The target is a DUF1353 domain-containing protein from a viral metagenome.

Target sequence: MIYYRSGYKYQLYADYQTPLVYVKTDYNIHTDFIVFNKPNMLTVRKGYAWDGASGPAIDTGTILRGALIHDACYQLLRESHLPKGQREMADKELRRICLEDGMWRIRAWWVYHAVRLGAGPHASPYNDREIFTAP

Starting binder: MKEIELSEELYKEMEEYFESLGLDPESFAELSEEEQNEVMMFIMNKVKAEIGGAGVKRYKSEDGNTIYAVYDKDGNPLMQFNLVN

All structures and effects here come from comparing computed models, and none has been measured.

## Mutant 1

What happens with E to K at position 5, Y to L at 11, K to E at 12 and F to I at 18? Binder E5 forms a salt bridge with target R107, while Y11, K12 and F18 together cover target I58, W104, I106, R107, W109 and W110.

Prediction: The mutant ranks far lower than the start, with no reliable binding pose. Shrinking aromatic side chains and reversing charges could both contribute.

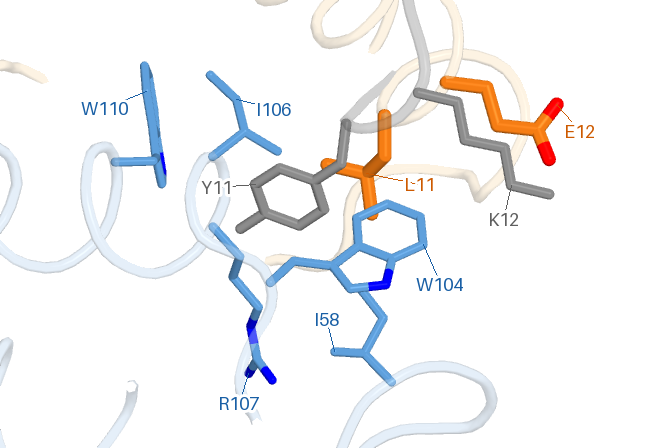
Y to L at 11 and K to E at 12, overlaid on the earlier pose near target W104 and W110, with old side chains gray, new ones orange and target residues blue. Only one of the repeated predictions is pictured each time, with dashes for its possible hydrogen bonds; some don't hold up in repeat predictions, and the text doesn't count them.

## Mutant 2

What about M to Q at position 1, E to R at 5, Y to L at 11 and F to Y at 18? Binder M1 has no regular partner; the others make the contacts just described.

Prediction: Predicted binding is greatly reduced, and the complex is again uncertain. Both mutants lose the acid at 5 and the ring at 11, but neither isolates a cause.

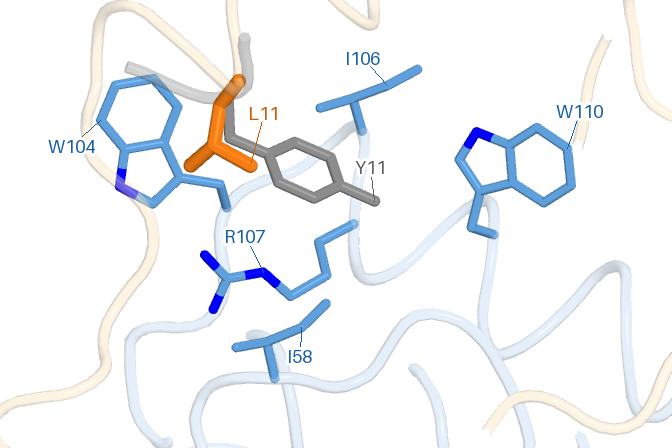
Y to L at 11, with target W104, R107 and W110.

## Mutant 3

Does E to D at position 8 matter? Binder E8, in the first helix, rests against target W104.

Prediction: It comes out ahead and becomes the running best. D8 keeps W104, packs against target I58 and hydrogen-bonds to its backbone as the pose shifts. The shorter side chain probably places its carboxylate better for that bond.

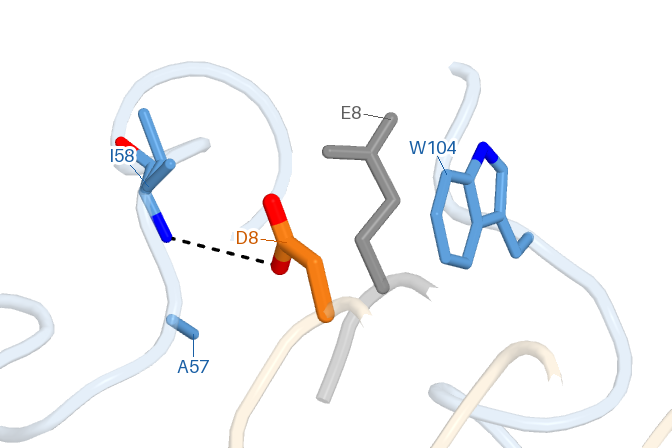
E to D at 8, with target A57, I58 and W104.

## Mutant 4

How does the binder fare with E to K at position 5, D to E at 8, R to E at 58 and N to P at 82? E5 pairs with target R107, and D8, R58 and N82 hydrogen-bond to target I58, F132 and H113, respectively.

Prediction: It scores below the running best. Binder K5 moves to target S54–P56, and all those polar links disappear. Their loss plausibly explains the decline, though the blame cannot be divided.

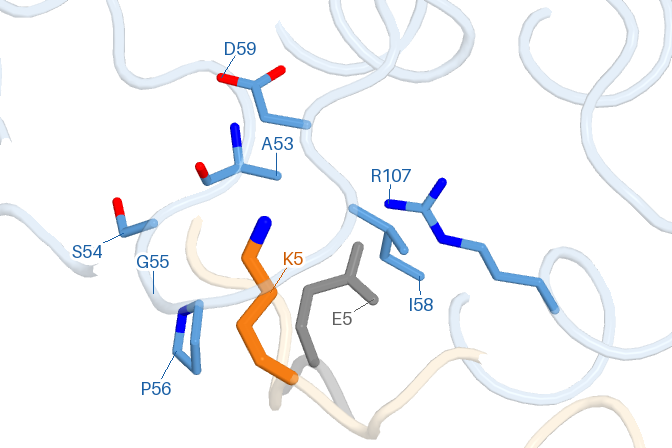
E to K at 5, with target S54, G55, P56 and R107.

## Mutant 5

What follows from E to S at position 5, P to M at 25, G to Y at 75 and F to H at 81? Binder E5 pairs with target R107, P25 touches target R105 and W109, and F81 meets target W109, W110 and H113. G75 has no partner.

Prediction: This is a much poorer predicted binder. S5 bonds to target S54 through its backbone, but the salt bridges from binder positions 5 and 24 vanish and H81 leaves W109. The losses probably add up.

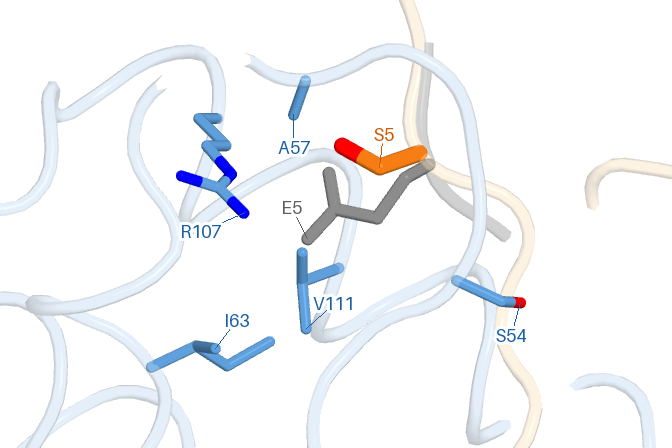
E to S at 5, with target S54, A57 and R107.

## Mutant 6

What does N to G at position 82 do alone? This binder strand residue hydrogen-bonds to target H113 and lies against R116 and L117.

Prediction: The mutant falls far behind. G82 only grazes H113 and L117, and the shifted binder loses its salt bridge to target R107. In this background, flexible glycine seems unable to hold the strand in place.

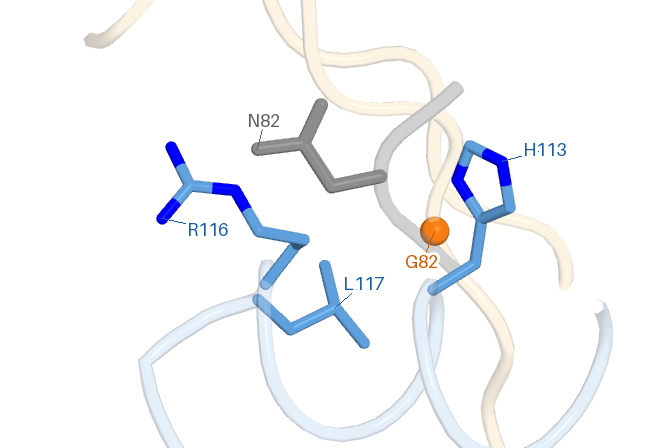
N to G at 82, with target H113, R116 and L117.

## Mutant 7

Now what of E to V at position 5, L to M at 6, D to Y at 24 and P to A at 25? Binder E5 and D24 pair with target R107 and R105; L6 touches target W110, and P25 target R105 and W109.

Prediction: It ranks far lower and finds no dependable pose. Removing acids that face target arginines is a likely contributor.

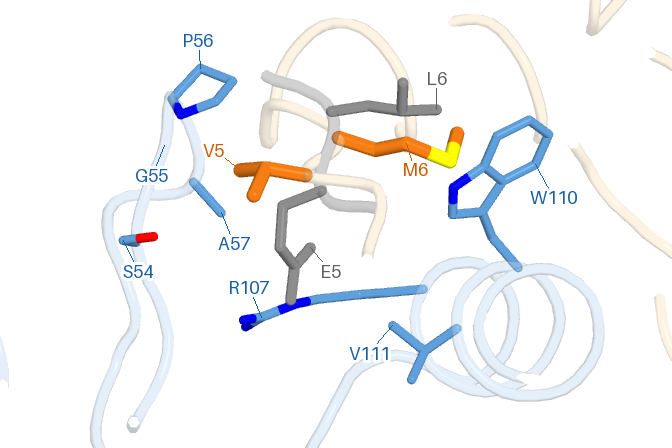
E to V at 5 and L to M at 6, overlaid on the earlier pose near target A57, R107 and W110.

## Mutant 8

What comes of E to Q at position 3, D to V at 8, I to G at 43 and N to W at 45? Binder D8 bonds to target I58 and I43 covers target W109, while E3 and N45 lack lasting contacts.

Prediction: Predicted binding drops sharply, leaving the pose unresolved. Valine cannot make the side-chain hydrogen bond, and glycine may weaken the binder's third helix.

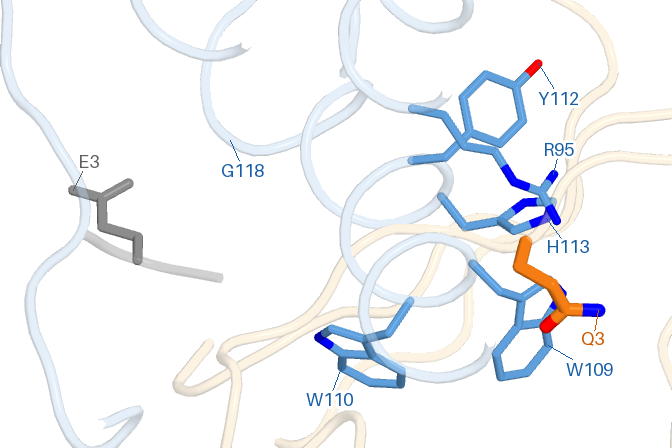
E to Q at 3, overlaid on the earlier pose, with target W109, W110 and H113.

## Mutant 9

What does a hydroxyl do, with F to Y at position 81? The binder's ring sits against target W109, W110 and H113.

Prediction: The mutant scores far below the running best, without a trustworthy pose. This site may lack room or a hydrogen-bond partner for the added polar group.

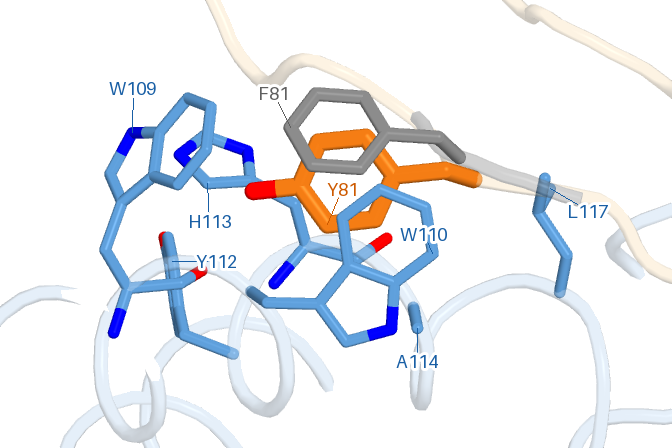
F to Y at 81, overlaid on the earlier pose near target W109, W110 and H113.

## Mutant 10

How about D to A at position 8, Y to A at 11, P to E at 25 and N to Y at 82? Binder D8 and N82 bond to target I58 and H113, Y11 meets target W104, R107 and W110, and P25 meets target R105 and W109.

Prediction: It comes out far behind, with no convincing complex. The alanines remove hydrogen bonding and aromatic surface, which may explain part of this.

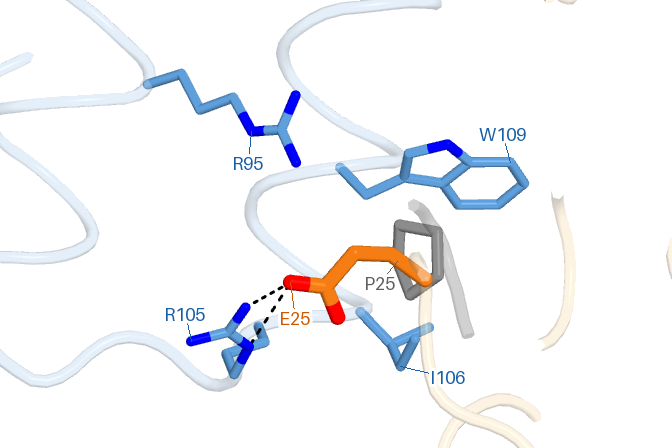
P to E at 25, with target R105, I106 and W109.

## Mutant 11

What does a charge reversal, E to R at position 3, change? Binder E3 has no consistent contact with the target.

Prediction: Predicted binding is essentially unchanged, so the running best stays. Yet R3 forms a salt bridge with target D71 and hydrogen-bonds to H70 and the backbones of D51, G52 and A67. Losses elsewhere, including binder V84's bond to target H113, may offset these gains.

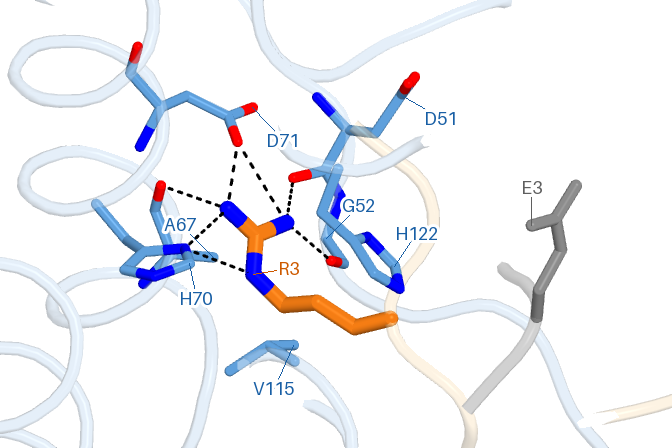
E to R at 3, with the old binder overlaid on the new pose near target D51, H70 and D71.

## Mutant 12

What results from Y to L at position 11, K to A at 12, K to L at 48 and V to A at 84? Binder Y11 covers target W104, R107 and W110, K12 brushes W104, and V84 meets target H113 and R116. K48 has no partner.

Prediction: It is a far poorer predicted binder, with no reliable pose. Leucine at 11 is a recurring suspect, though never tested alone.

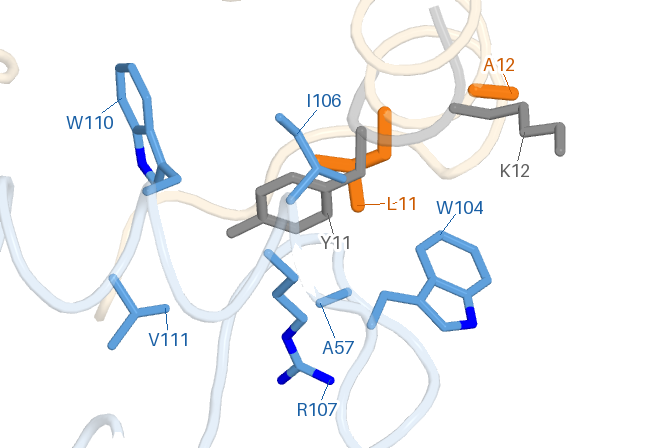
Y to L at 11 and K to A at 12, overlaid on the earlier pose near target W104, R107 and W110.

## Mutant 13

Where does S to A at position 7 lead? This binder loop residue touches target P56.

Prediction: The mutant ranks lower. A7 leaves P56, and binder V84 loses its bond to target H113. The serine may help position the loop.

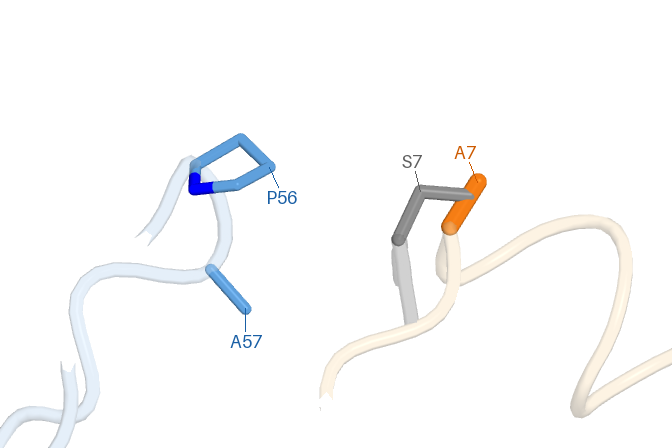
S to A at 7, with target P56 and A57.

## Mutant 14

And F to Y at position 18 alone? Binder F18 packs against target I106 and W109.

Prediction: Predicted binding is greatly reduced. Y18 keeps both partners, but the pose shifts and contacts with target P56, A57 and R105 are lost. A hydroxyl may fit this nonpolar patch poorly; the local contacts alone do not explain so large a drop.

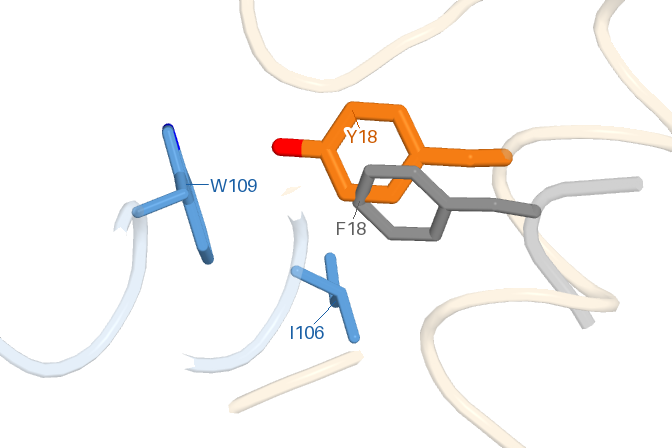
F to Y at 18, with target I106 and W109.

## Mutant 15

What about E to T at position 3, E to D at 26, P to M at 77 and F to A at 81? Binder E26 skims target R105 and F81 meets target W109, W110 and H113; E3 and P77 lack partners.

Prediction: It ranks about level, and the running best stays. A81 packs only on target A114, while D26 forms salt bridges with target R95 and R105. These may compensate for the missing ring.

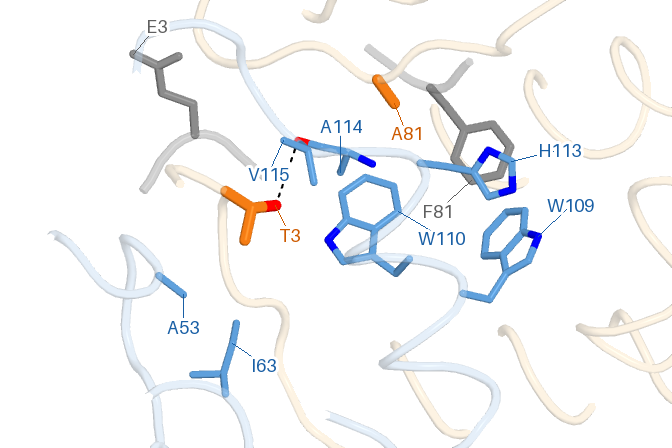
E to T at 3 and F to A at 81, with target W110, H113 and A114.

## Mutant 16

Does P to V at position 77 register? This binder loop proline makes no steady contact with the target.

Prediction: The mutant scores below the running best. V77 finds no partner either, and although the pose shifts, the contacts do not explain the result.

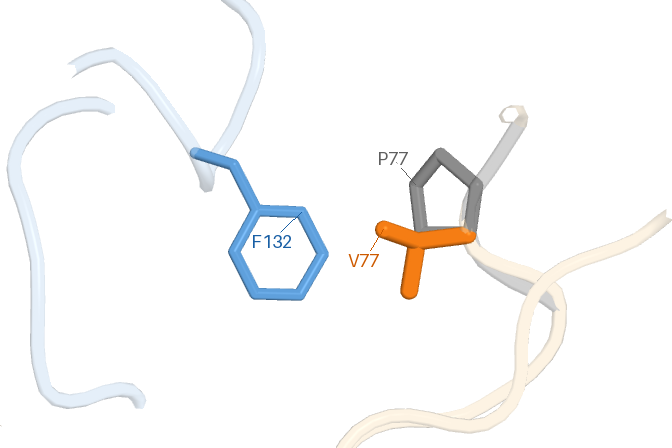
P to V at 77, with the old binder overlaid on the new pose, and target F132.

## Mutant 17

What happens on combining E to R at position 3, P to M at 77, F to I at 81 and N to G at 82? Binder E3 and P77 lack partners, F81 meets target W109, W110 and H113, and N82 bonds to H113.

Prediction: Predicted binding is improved, and all the substitutions join D8 in the new running best. R3 again engages target D71, H70 and nearby backbone, and I81 packs on target W110, H113 and A114. M77 has no partner and G82 makes only light contact.

Alone, R3 is neutral and G82 very costly, so the gain appears to depend on the combination. Perhaps a looser strand lets the arginine and isoleucine settle together.

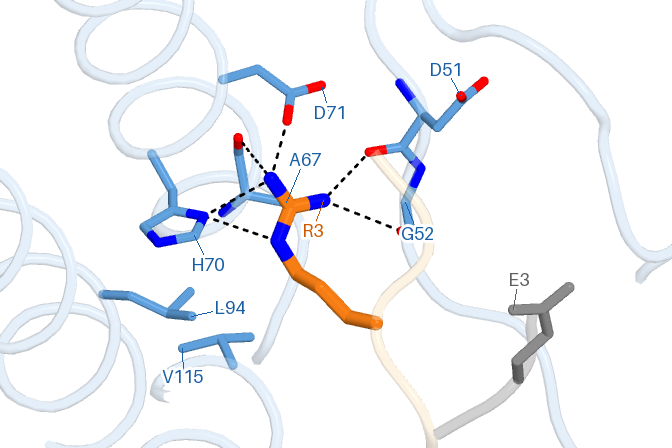
E to R at 3, with the old binder overlaid on the new pose near target D51, H70 and D71.

## Mutant 18

What does Y to I at position 11 do to this design? Binder Y11 lies against target W104, R107 and W110.

Prediction: It comes out behind. I11 trades W110 for target I106, and binder M14 also leaves W110. The broad ring probably covers this surface better, consistent with the leucine and alanine mutants.

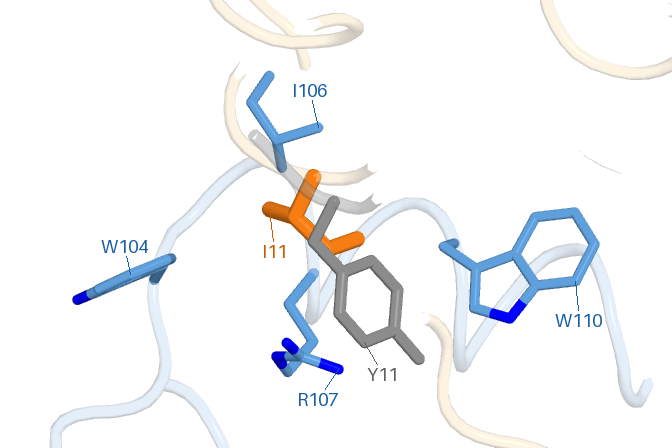
Y to I at 11, with target W104, I106, R107 and W110.

## Mutant 19

How do E to W at position 5, K to L at 12, M to W at 77 and Q to A at 80 fare? Binder E5 engages target S54 and R107, K12 brushes target W104, Q80 touches target L117, and M77 has no partner.

Prediction: The mutant ranks lower. W5 packs on target G55 and P56 without the salt bridge, A80 leaves L117, and binder M1 loses target D51, H70 and Y74. The added bulk apparently cannot make up for these losses.

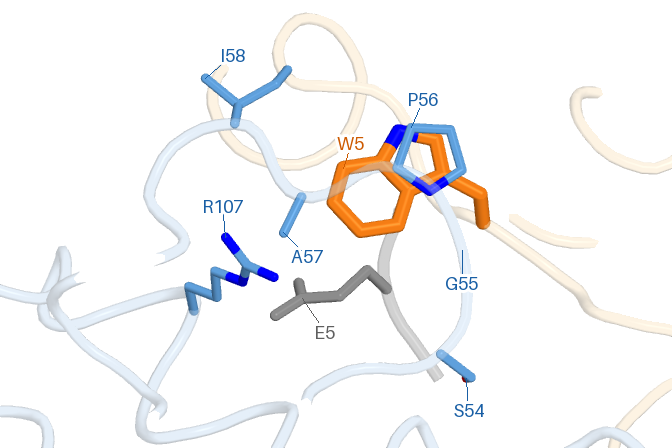
E to W at 5, with the old binder overlaid on the new pose near target G55, P56 and R107.

## What the target favors

The overall best is mutant 17, which ranks far above the start and has a confidently predicted interface. It carries E to D at 8, E to R at 3, P to M at 77, F to I at 81 and N to G at 82.

Final binder: MKRIELSDELYKEMEEYFESLGLDPESFAELSEEEQNEVMMFIMNKVKAEIGGAGVKRYKSEDGNTIYAVYDKDGNMLMQIGLVN

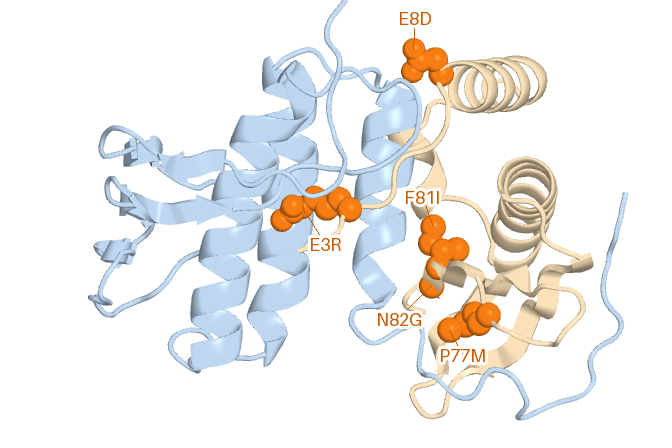
The final complex, with the target pale blue, the binder pale orange and side chains that differ from the start as orange spheres.

The predictions favor a nonpolar surface around target I106, W109 and W110, supplied by binder M14, F18, F28, M40, I43, M44, V47, M79 and I81. They favor tyrosine at 11, phenylalanine at 18 and a hydroxyl-free side chain at 81.

Around that core, the models favor acids at binder positions 5, 24 and 26 facing target R107 and R105, although these are never changed alone. Aspartate at 8 beats glutamate where tested, and serine at 7 beats alanine. Arginine at 3 suits the site around target D71, but comes out ahead only with accompanying substitutions.

The predictions argue against tyrosine at 18 or 81, smaller aliphatic residues at 11, valine at 77, and glycine at 82 on its own.